The binder covers a mostly helical surface of a DUF4406 domain-containing protein from Eubacteriales, where exposed aromatic and aliphatic side chains lie among polar and charged ones. All structures and binding effects described here come from computational prediction, not from experiment.

Target sequence: MLEIQAIKKSASTTNGHVVSDPVFCMIPASKDLNTLAGLYKKELEAAAFKGAETIYFPSLSCSSQPLLFRAISQIYRTILDFGDAGDTSVKKVCIVCEDDDIRNTYMVVWNFYYAGTKNARMNDGRWD

Starting binder, a 90-residue minibinder: SVREELREKYSEDEILNFLEALLKVIKSDKEEVEKILKESGGDKKKVMREILKLMEKHGVSEKDIEIFEMLEKGGNTKPIVKFIKTILNQ

Predicted complex (target, then binder):
């Protein structure tokens, strides 16, 4: 089962970006959702080739909330499709959010559509 | 659960459309939404009912009204209140 997390950057406690086991990814900005999804897929595949178990991605910027919802949903679908496509070393995907507002937006999209999916989980706490 | 029921009844696109519609209501009427939050004193059920009145005033679709009412009656108000506060802070 693939684990997905959205965490606040201040909680990641590693004194910066370097962590001994995980892969930390850089994603160029893109307004095109297909291009953005392709960048995430490329990084997931690269991490799997290296045998990584945990991957860290940056969060999207908060430029527009309607586009942000659809972009977040596309990213979740890309991660879930990656997890379904085959057995890999990758067990955990973590989205590192700059602030609580961005993190809450990821949690809203997850809780409204993706929570309870059988092929992945997120620690969403109690949202009911 | 309400979230399982939502996914069974509505597609991803429909849920995202609902979130976008709610976003537009909040942005169009920020001062009234802030007043609702302040005057409700943390009573999430009161917030939900007052926001529903605003959604109706703004003429959102019957489907979006149904989704909102389902969340209110199912007690799944925390994601909505967090969403509203997120939009007001931007």
């Amino acid at each position: 089962m693939l684990e997905i997390q959205a965490i606040k950057k201040s909680a990641s406690t590693t004194n910066g970006h370097v962590v001994s086991d995980p892969v930390f990814c850089m994603i160029p900005a893109s307004k095109d959702l297909n291009t953005l999804a392709g960048l995430y897929k490329k990084e997931l595949e690269a991490a799997a080739f290296k045998g990584a178990e945990t991957i860290y991605f940056p969060s999207l910027s908060c430029s527009s909330q309607p586009l942000l919802f659809r972009a977040i949903s596309q990213i979740y679908r890309t991660i879930l499709d990656f997890g379904d496509a085959g057995d890999t070393s990758v067990k955990k995907v973590c989205i590192v959010c700059e602030d609580d507002d961005i993190r809450n937006t990821y949690m809203v999209v997850w809780n409204f559509y993706y929570a309870g999916t059988k092929n992945a989980r997120m620690n969403d706490g109690r949202w009911d | 659960s309400v979230r399982e029921e939502l996914r069974e009844k509505y597609s991803e696109d429909e849920i995202l459309n609902f979130l976008e519609a709610l976003l537009k209501v909040i942005k169009s009427d920020k001062e009234e939404v802030e007043k609702i939050l302040k005057e409700s004193g943390g009573d999430k059920k009161k917030v939900m009912r007052e926001i529903l009145k605003l959604m109706e005033k703004h003429g959102v679709s019957e489907k979006d009204i149904e989704i909102f009412e389902m969340l209110e009656k199912g007690g799944n108000t925390k994601p909505i209140v967090k969403f509203i506060k997120t939009i007001l802070n931007q």

The binder's second and sixth helices lie against target Phe69, Val108 and Phe112, with polar contacts to Arg70 and Ser73 alongside. Each variant is compared with its parent, the best design so far, and all mutations are in the binder.

## Variant 1: Glu12Asp and Leu71Glu

Glu12, in helix 2, hydrogen-bonds to target Ser73 and Tyr114 and rests against Tyr113, while Leu71, in helix 5, contacts target Phe112. The variant ranks far worse. No reliable complex emerges, so the cause is uncertain: aspartate may be too short for the hydrogen bonds, or glutamate's charge may be unwelcome beside an aromatic ring.

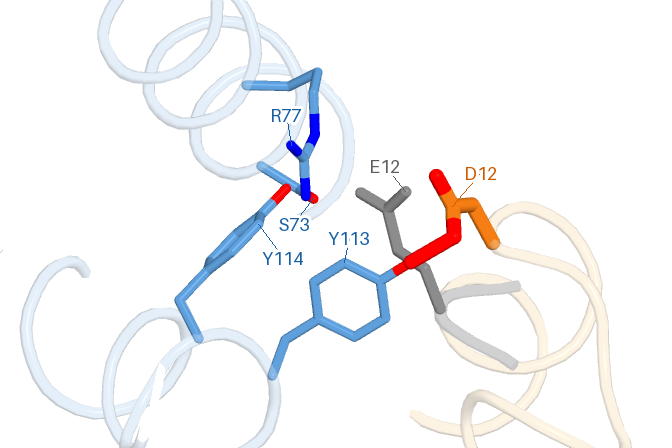
Glu12Asp near target Ser73, Tyr113 and Tyr114, with the old side chain in gray, the new one in orange and target residues in blue. These views use one predicted model apiece and draw its polar contacts as dashes; the text goes by what most predictions agree on, which may be fewer bonds.

## Variant 2: Arg3Ile and Glu12Asn

Arg3, in helix 1, hydrogen-bonds to target Asn111, and Glu12 to Ser73 and Tyr114. Replacing both is predicted to diminish binding sharply. Ile3 meets target Phe112 and Asn12 still touches Tyr113, but neither keeps those hydrogen bonds, and binder Arg7 loses its bond to the Tyr113 backbone. Long polar side chains probably suit this edge better.

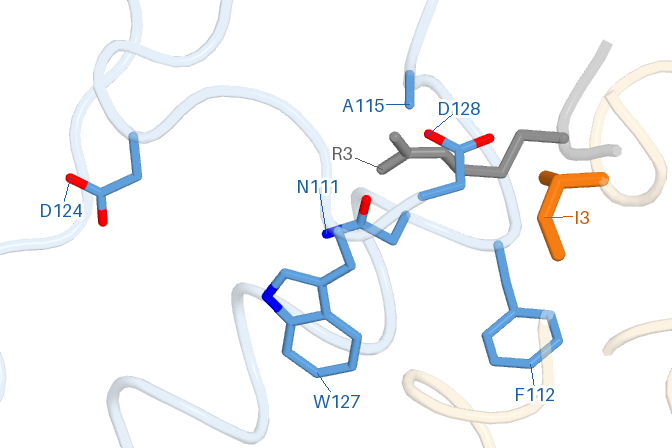
Arg3Ile with target Asn111, Phe112 and Ala115.

## Variant 3: Asn76Arg

Asn76 lies in a binder loop and only grazes target Trp127 and Asp128. Arginine here is expected to leave affinity about unchanged, and the parent stays. Arg76 finds no lasting partner despite the nearby aspartate, so the added charge seems to offer little.

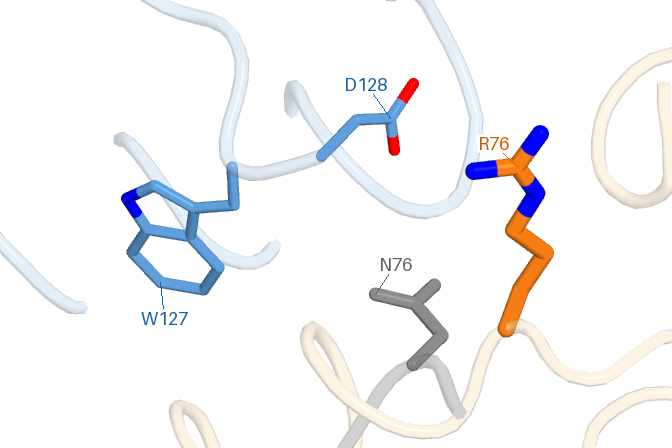
Asn76Arg beside target Trp127 and Asp128.

## Variant 4: Arg3Ile and Lys78Arg

Arg3 bonds to target Asn111, whereas Lys78, in helix 6, just brushes Trp127. This pair is expected to hurt considerably. Ile3 again meets target Phe112, Arg78 makes no stable contact, and the binder shifts, losing the bonds from its Arg7 to the Ala115 backbone and from its Glu12 to Tyr114. Arg3Ile is the likelier culprit, being shared with variant 2, but it is not isolated.

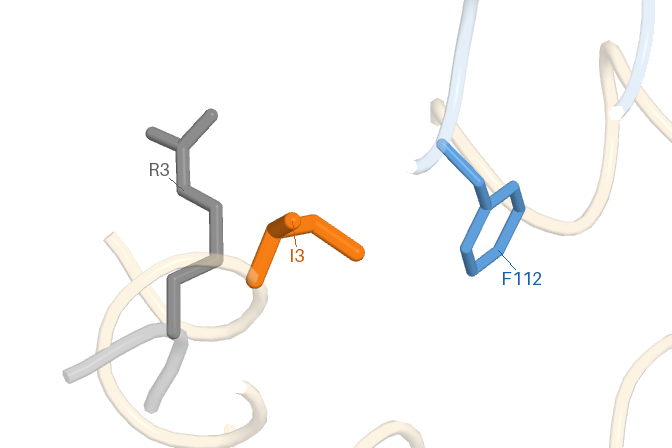
Arg3Ile near target Phe112, with the old binder laid onto the new pose.

## Variant 5: Ile15Phe and Leu19Ile

In helix 2, Ile15 contacts target Phe112 and Tyr113, and Leu19 contacts Phe69, Val108 and Phe112. The variant ranks level with the parent and is not kept. Phe15 retains both partners, while Ile19 lets go of Val108. These hydrophobic substitutions appear tolerable together, though opposing effects could be cancelling.

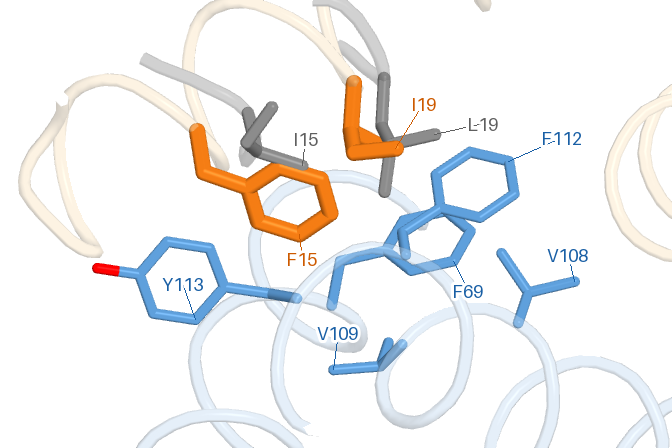
Ile15Phe and Leu19Ile against target Phe69, Val108, Phe112 and Tyr113.

## Variant 6: Leu71Asn

Leu71 rests against target Phe112. Asparagine in its place is predicted to boost binding, and this variant becomes the parent. Asn71 makes only slight contact with the ring, so the contacts do not explain the gain. A neutral polar group may simply suit this spot better than leucine.

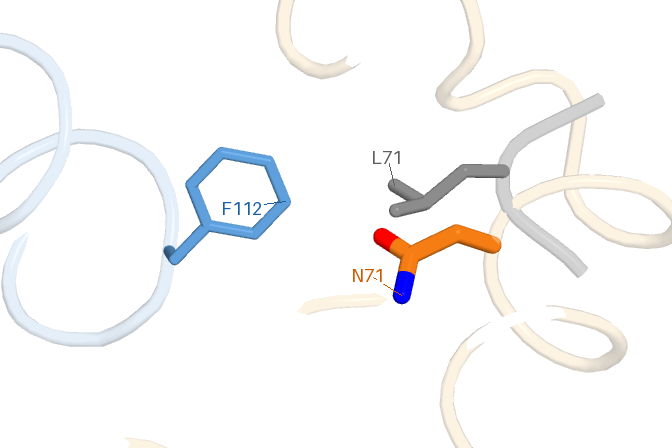
Leu71Asn next to target Phe112.

## Variant 7: Phe83Tyr and Asn89Lys

In helix 6, Phe83 sits against target Phe69 and Val108, and Asn89 skims Asp101. The combination is expected to reduce affinity. Both new residues keep the same contacts, but binder Gln90 loses a hydrogen bond to target Thr105. The tyrosine hydroxyl finds no partner, which may be costly in hydrophobic surroundings.

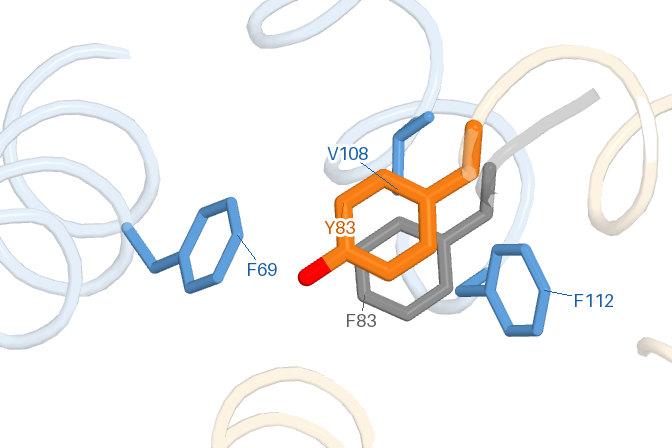
Phe83Tyr with target Phe69, Val108 and Phe112.

## Variant 8: Leu16Tyr and Asn17Trp

Midway along helix 2, Leu16 contacts target Phe69, Arg70 and Ser73, and Asn17 hydrogen-bonds to Arg70. The variant ranks much worse, and no dependable binding pose is found. Two bulky rings may crowd the helix away from the target, and the bond to Arg70 is probably forfeited.

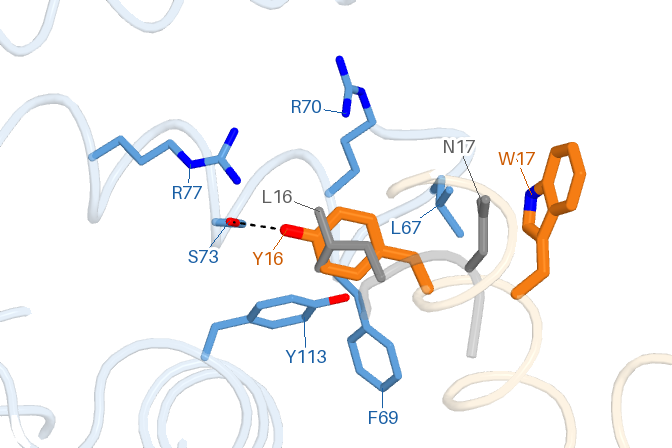
Leu16Tyr and Asn17Trp near target Phe69, Arg70 and Ser73.

## Variant 9: Glu20Thr and Leu23Tyr

Farther along helix 2, Glu20 forms a salt bridge with target Arg70, and Leu23 touches Phe69. These mutations are expected to enhance affinity, and both carry forward. Thr20 settles against target Pro66, while Tyr23 spans Gln65, Pro66 and Phe69. The broader packing plausibly outweighs the lost salt bridge, although neither mutation can be credited alone.

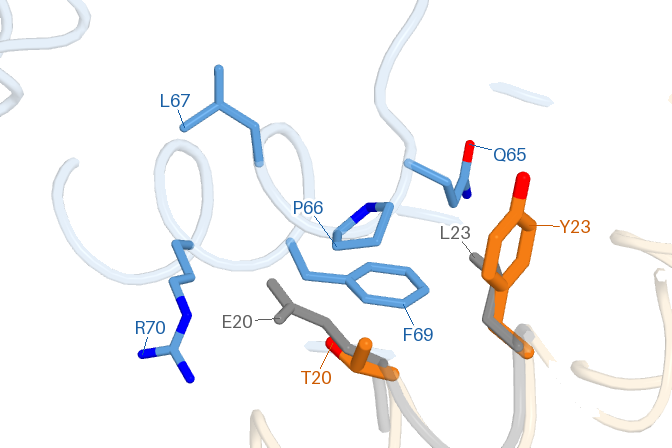
Glu20Thr and Leu23Tyr with target Gln65, Pro66, Phe69 and Arg70.

## Variant 10: Tyr23Leu and Lys78Glu

Tyr23 covers target Gln65, Pro66 and Phe69, and Lys78 lies at the fringe of Asp128. A large drop in binding is predicted. Leu23 no longer reaches Phe69, and Glu78 has no persistent contact. Lost aromatic packing and a negative charge near target Asp128 could both contribute.

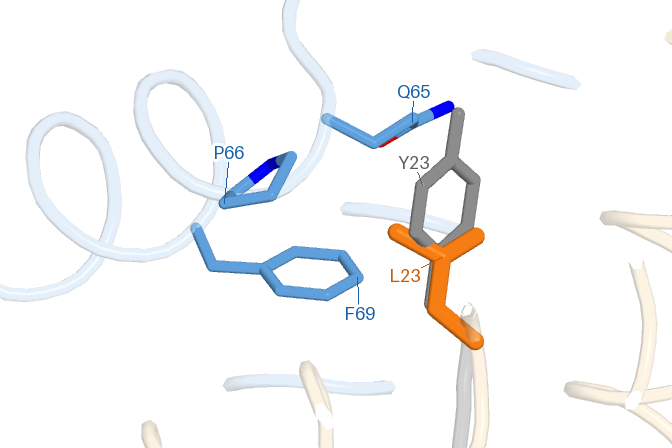
Tyr23Leu beside target Gln65, Pro66 and Phe69.

## Variant 11: Phe83Tyr

Here the only residue changed is Phe83, which contacts target Phe69 and Val108. The mutation is expected to hurt. Tyr83 keeps both contacts without gaining a hydrogen bond, and binder Tyr23 loses its hold on target Pro66 and Phe69. In this parent, the extra hydroxyl seems to disturb neighboring packing and return nothing.

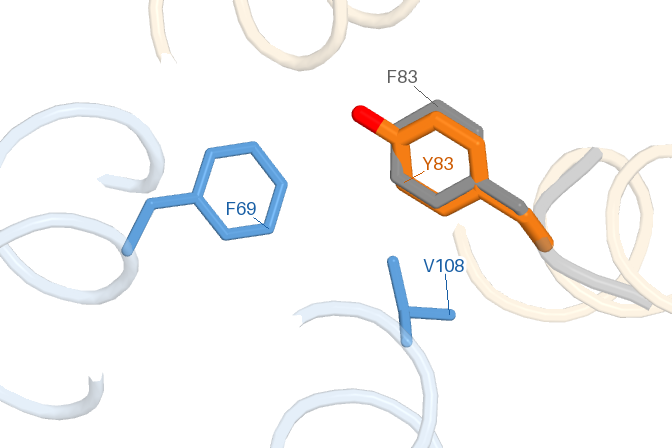
Phe83Tyr against target Phe69 and Val108.

## Variant 12: Phe83Trp and Ile87Ser

Phe83 lies on target Phe69 and Val108, and Ile87, a helical turn away, lightly touches Gln65. The variant ranks far below the parent. Trp83 keeps Val108 but trades Phe69 for Trp127, Ser87 has no steady partner, and binder Arg7 loses its bonds to the backbone of target Tyr113 and Ala115. The larger ring may not fit, and serine may weaken the helix.

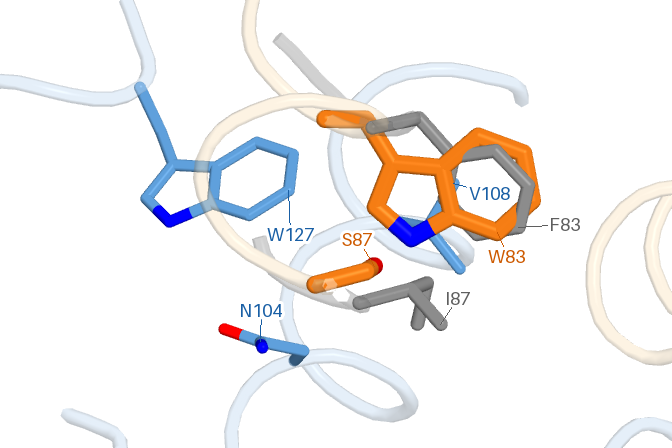
Phe83Trp and Ile87Ser with target Asn104, Val108 and Trp127, the old binder laid onto the new pose.

## Variant 13: Asn17Pro and Ile80Thr

Asn17 hydrogen-bonds to target Arg70, and Ile80, in helix 6, presses on Phe112. Changing them is expected to reduce affinity greatly. Pro17 loses its partner, and Thr80 scarcely reaches Phe112. Proline likely distorts helix 2, while threonine offers the ring less hydrophobic surface.

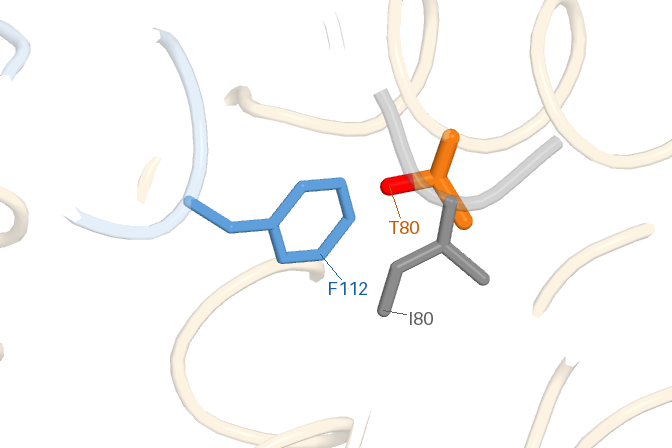
Ile80Thr near target Phe112.

## Variant 14: Leu19Phe

Leu19 sits among target Phe69, Val108 and Phe112. Phenylalanine here is predicted to diminish binding substantially. Phe19 touches the same residues, but binder Thr86 loses contact with target Asn104. Since isoleucine was tolerated in variant 5, the likely problem is a ring too large for this central space.

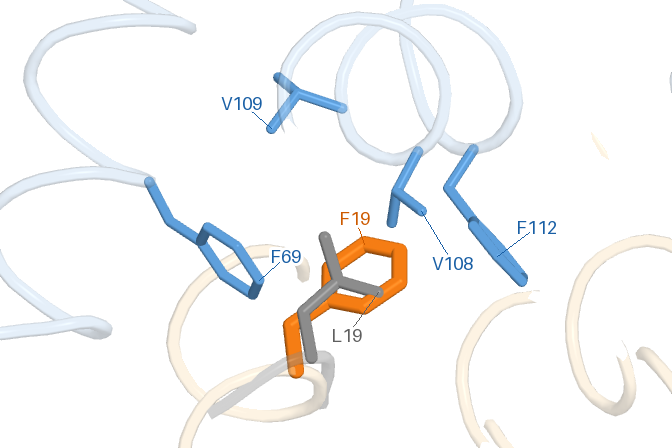
Leu19Phe among target Phe69, Val108, Val109 and Phe112.

## Variant 15: Thr20Glu and Phe83Tyr

Thr20 contacts target Pro66, and Phe83 contacts Phe69 and Val108. Together the mutations rank far worse. Glu20 touches Phe69 without restoring the Arg70 salt bridge, and Tyr83 keeps only Val108. The drop exceeds that of Phe83Tyr alone, suggesting that threonine serves better than glutamate at position 20 in this setting.

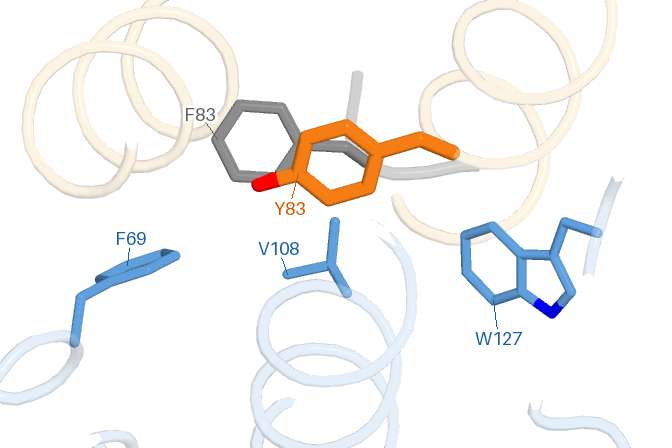
Phe83Tyr with target Phe69, Val108 and Trp127.

## Variant 16: Arg3Ile and Arg7Leu

In this parent, Arg3 rests on target Ala115, while Arg7 hydrogen-bonds to the backbone of Tyr113 and Ala115 and lies against the Tyr113 side chain. The pair is expected to hurt severely, and the prediction yields no trustworthy pose. Aliphatic side chains cannot donate hydrogen bonds, so helix 1 probably loses its anchor.

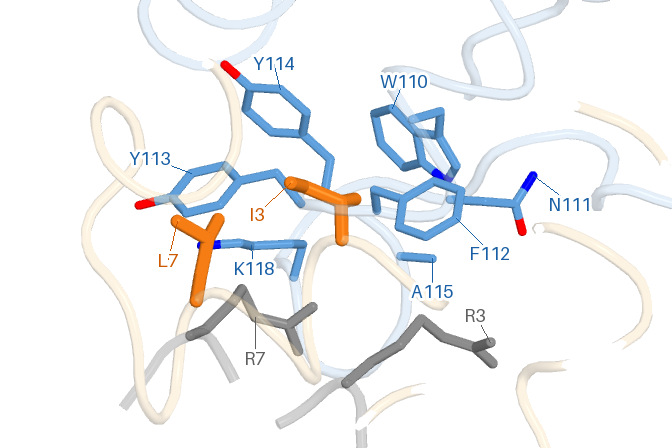
Arg3Ile and Arg7Leu near target Asn111, Tyr113 and Ala115, with the variant laid onto the earlier design's pose.

## Variant 17: Phe18Ala and Phe83Tyr

Phe18, in helix 2, contacts target Phe112, and Phe83 contacts Phe69 and Val108. This variant ranks better, and both mutations are kept. Ala18 hardly touches Phe112, which binder Phe68 now meets, and binder Leu19 gains target Val109. Tyr83 keeps its partners, adds Thr105 and hydrogen-bonds to Gln65. Because Phe83Tyr alone ranked worse, removing the ring at position 18 probably allows a repacking that satisfies the hydroxyl, though Phe18Ala is not tested alone.

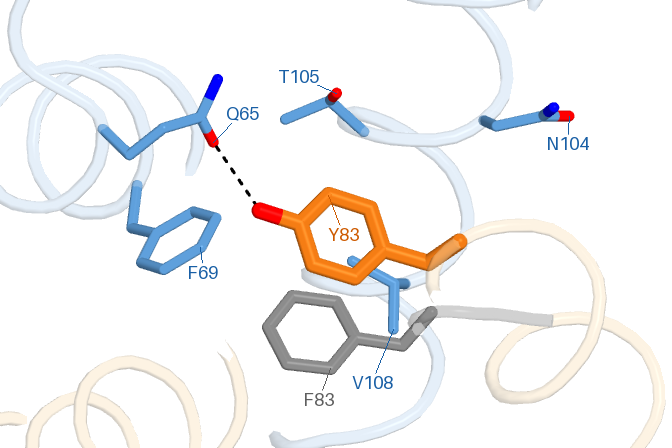
Phe83Tyr with target Gln65, Phe69, Thr105 and Val108.

## What this target wants from a binder

Variant 17 is the best design overall and ranks far better than the start, with a confidently predicted interface. It carries Phe18Ala, Glu20Thr, Leu23Tyr, Leu71Asn and Phe83Tyr.

Final binder: SVREELREKYSEDEILNALTALYKVIKSDKEEVEKILKESGGDKKKVMREILKLMEKHGVSEKDIEIFEMNEKGGNTKPIVKYIKTILNQ

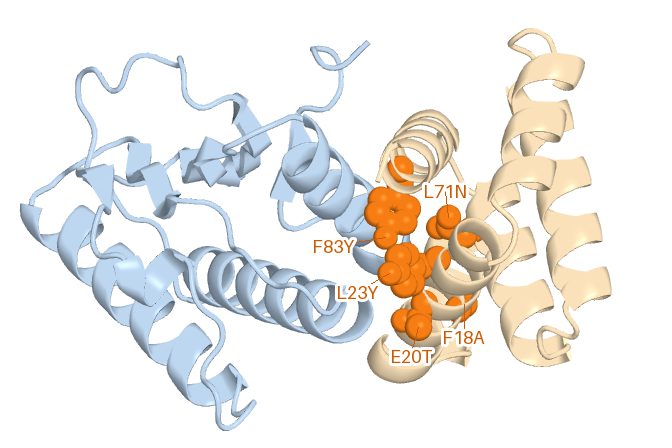
The final complex, with the target in pale blue, the binder in pale orange and side chains that differ from the start as orange spheres.

The predictions favor close hydrophobic cover of target Phe69, Val108 and Phe112, supplied by a medium aliphatic side chain at binder position 19 and by Ile15 and Ile80. Near target Gln65 and Pro66, they favor Thr20 together with Tyr23. Tyrosine at binder position 83 is favored only alongside Ala18, where its hydroxyl finds a partner, and neutral Asn71 is preferred to leucine.

At the polar edge, the better-ranked designs keep binder Arg3 and Arg7 bonded to the target's Asn111 to Ala115 stretch, Glu12 reaching Ser73 and Tyr114, and Asp13 and Asn17 engaging Arg70. The clearest thing to avoid is phenylalanine at binder position 19. With less certainty, because the mutations came in pairs, the predictions also disfavor aliphatic replacements for the helix 1 arginines, shorter residues at 12, large rings at 16 and 17, proline at 17, glutamate at 71 or 78, threonine at 80 and tryptophan at 83.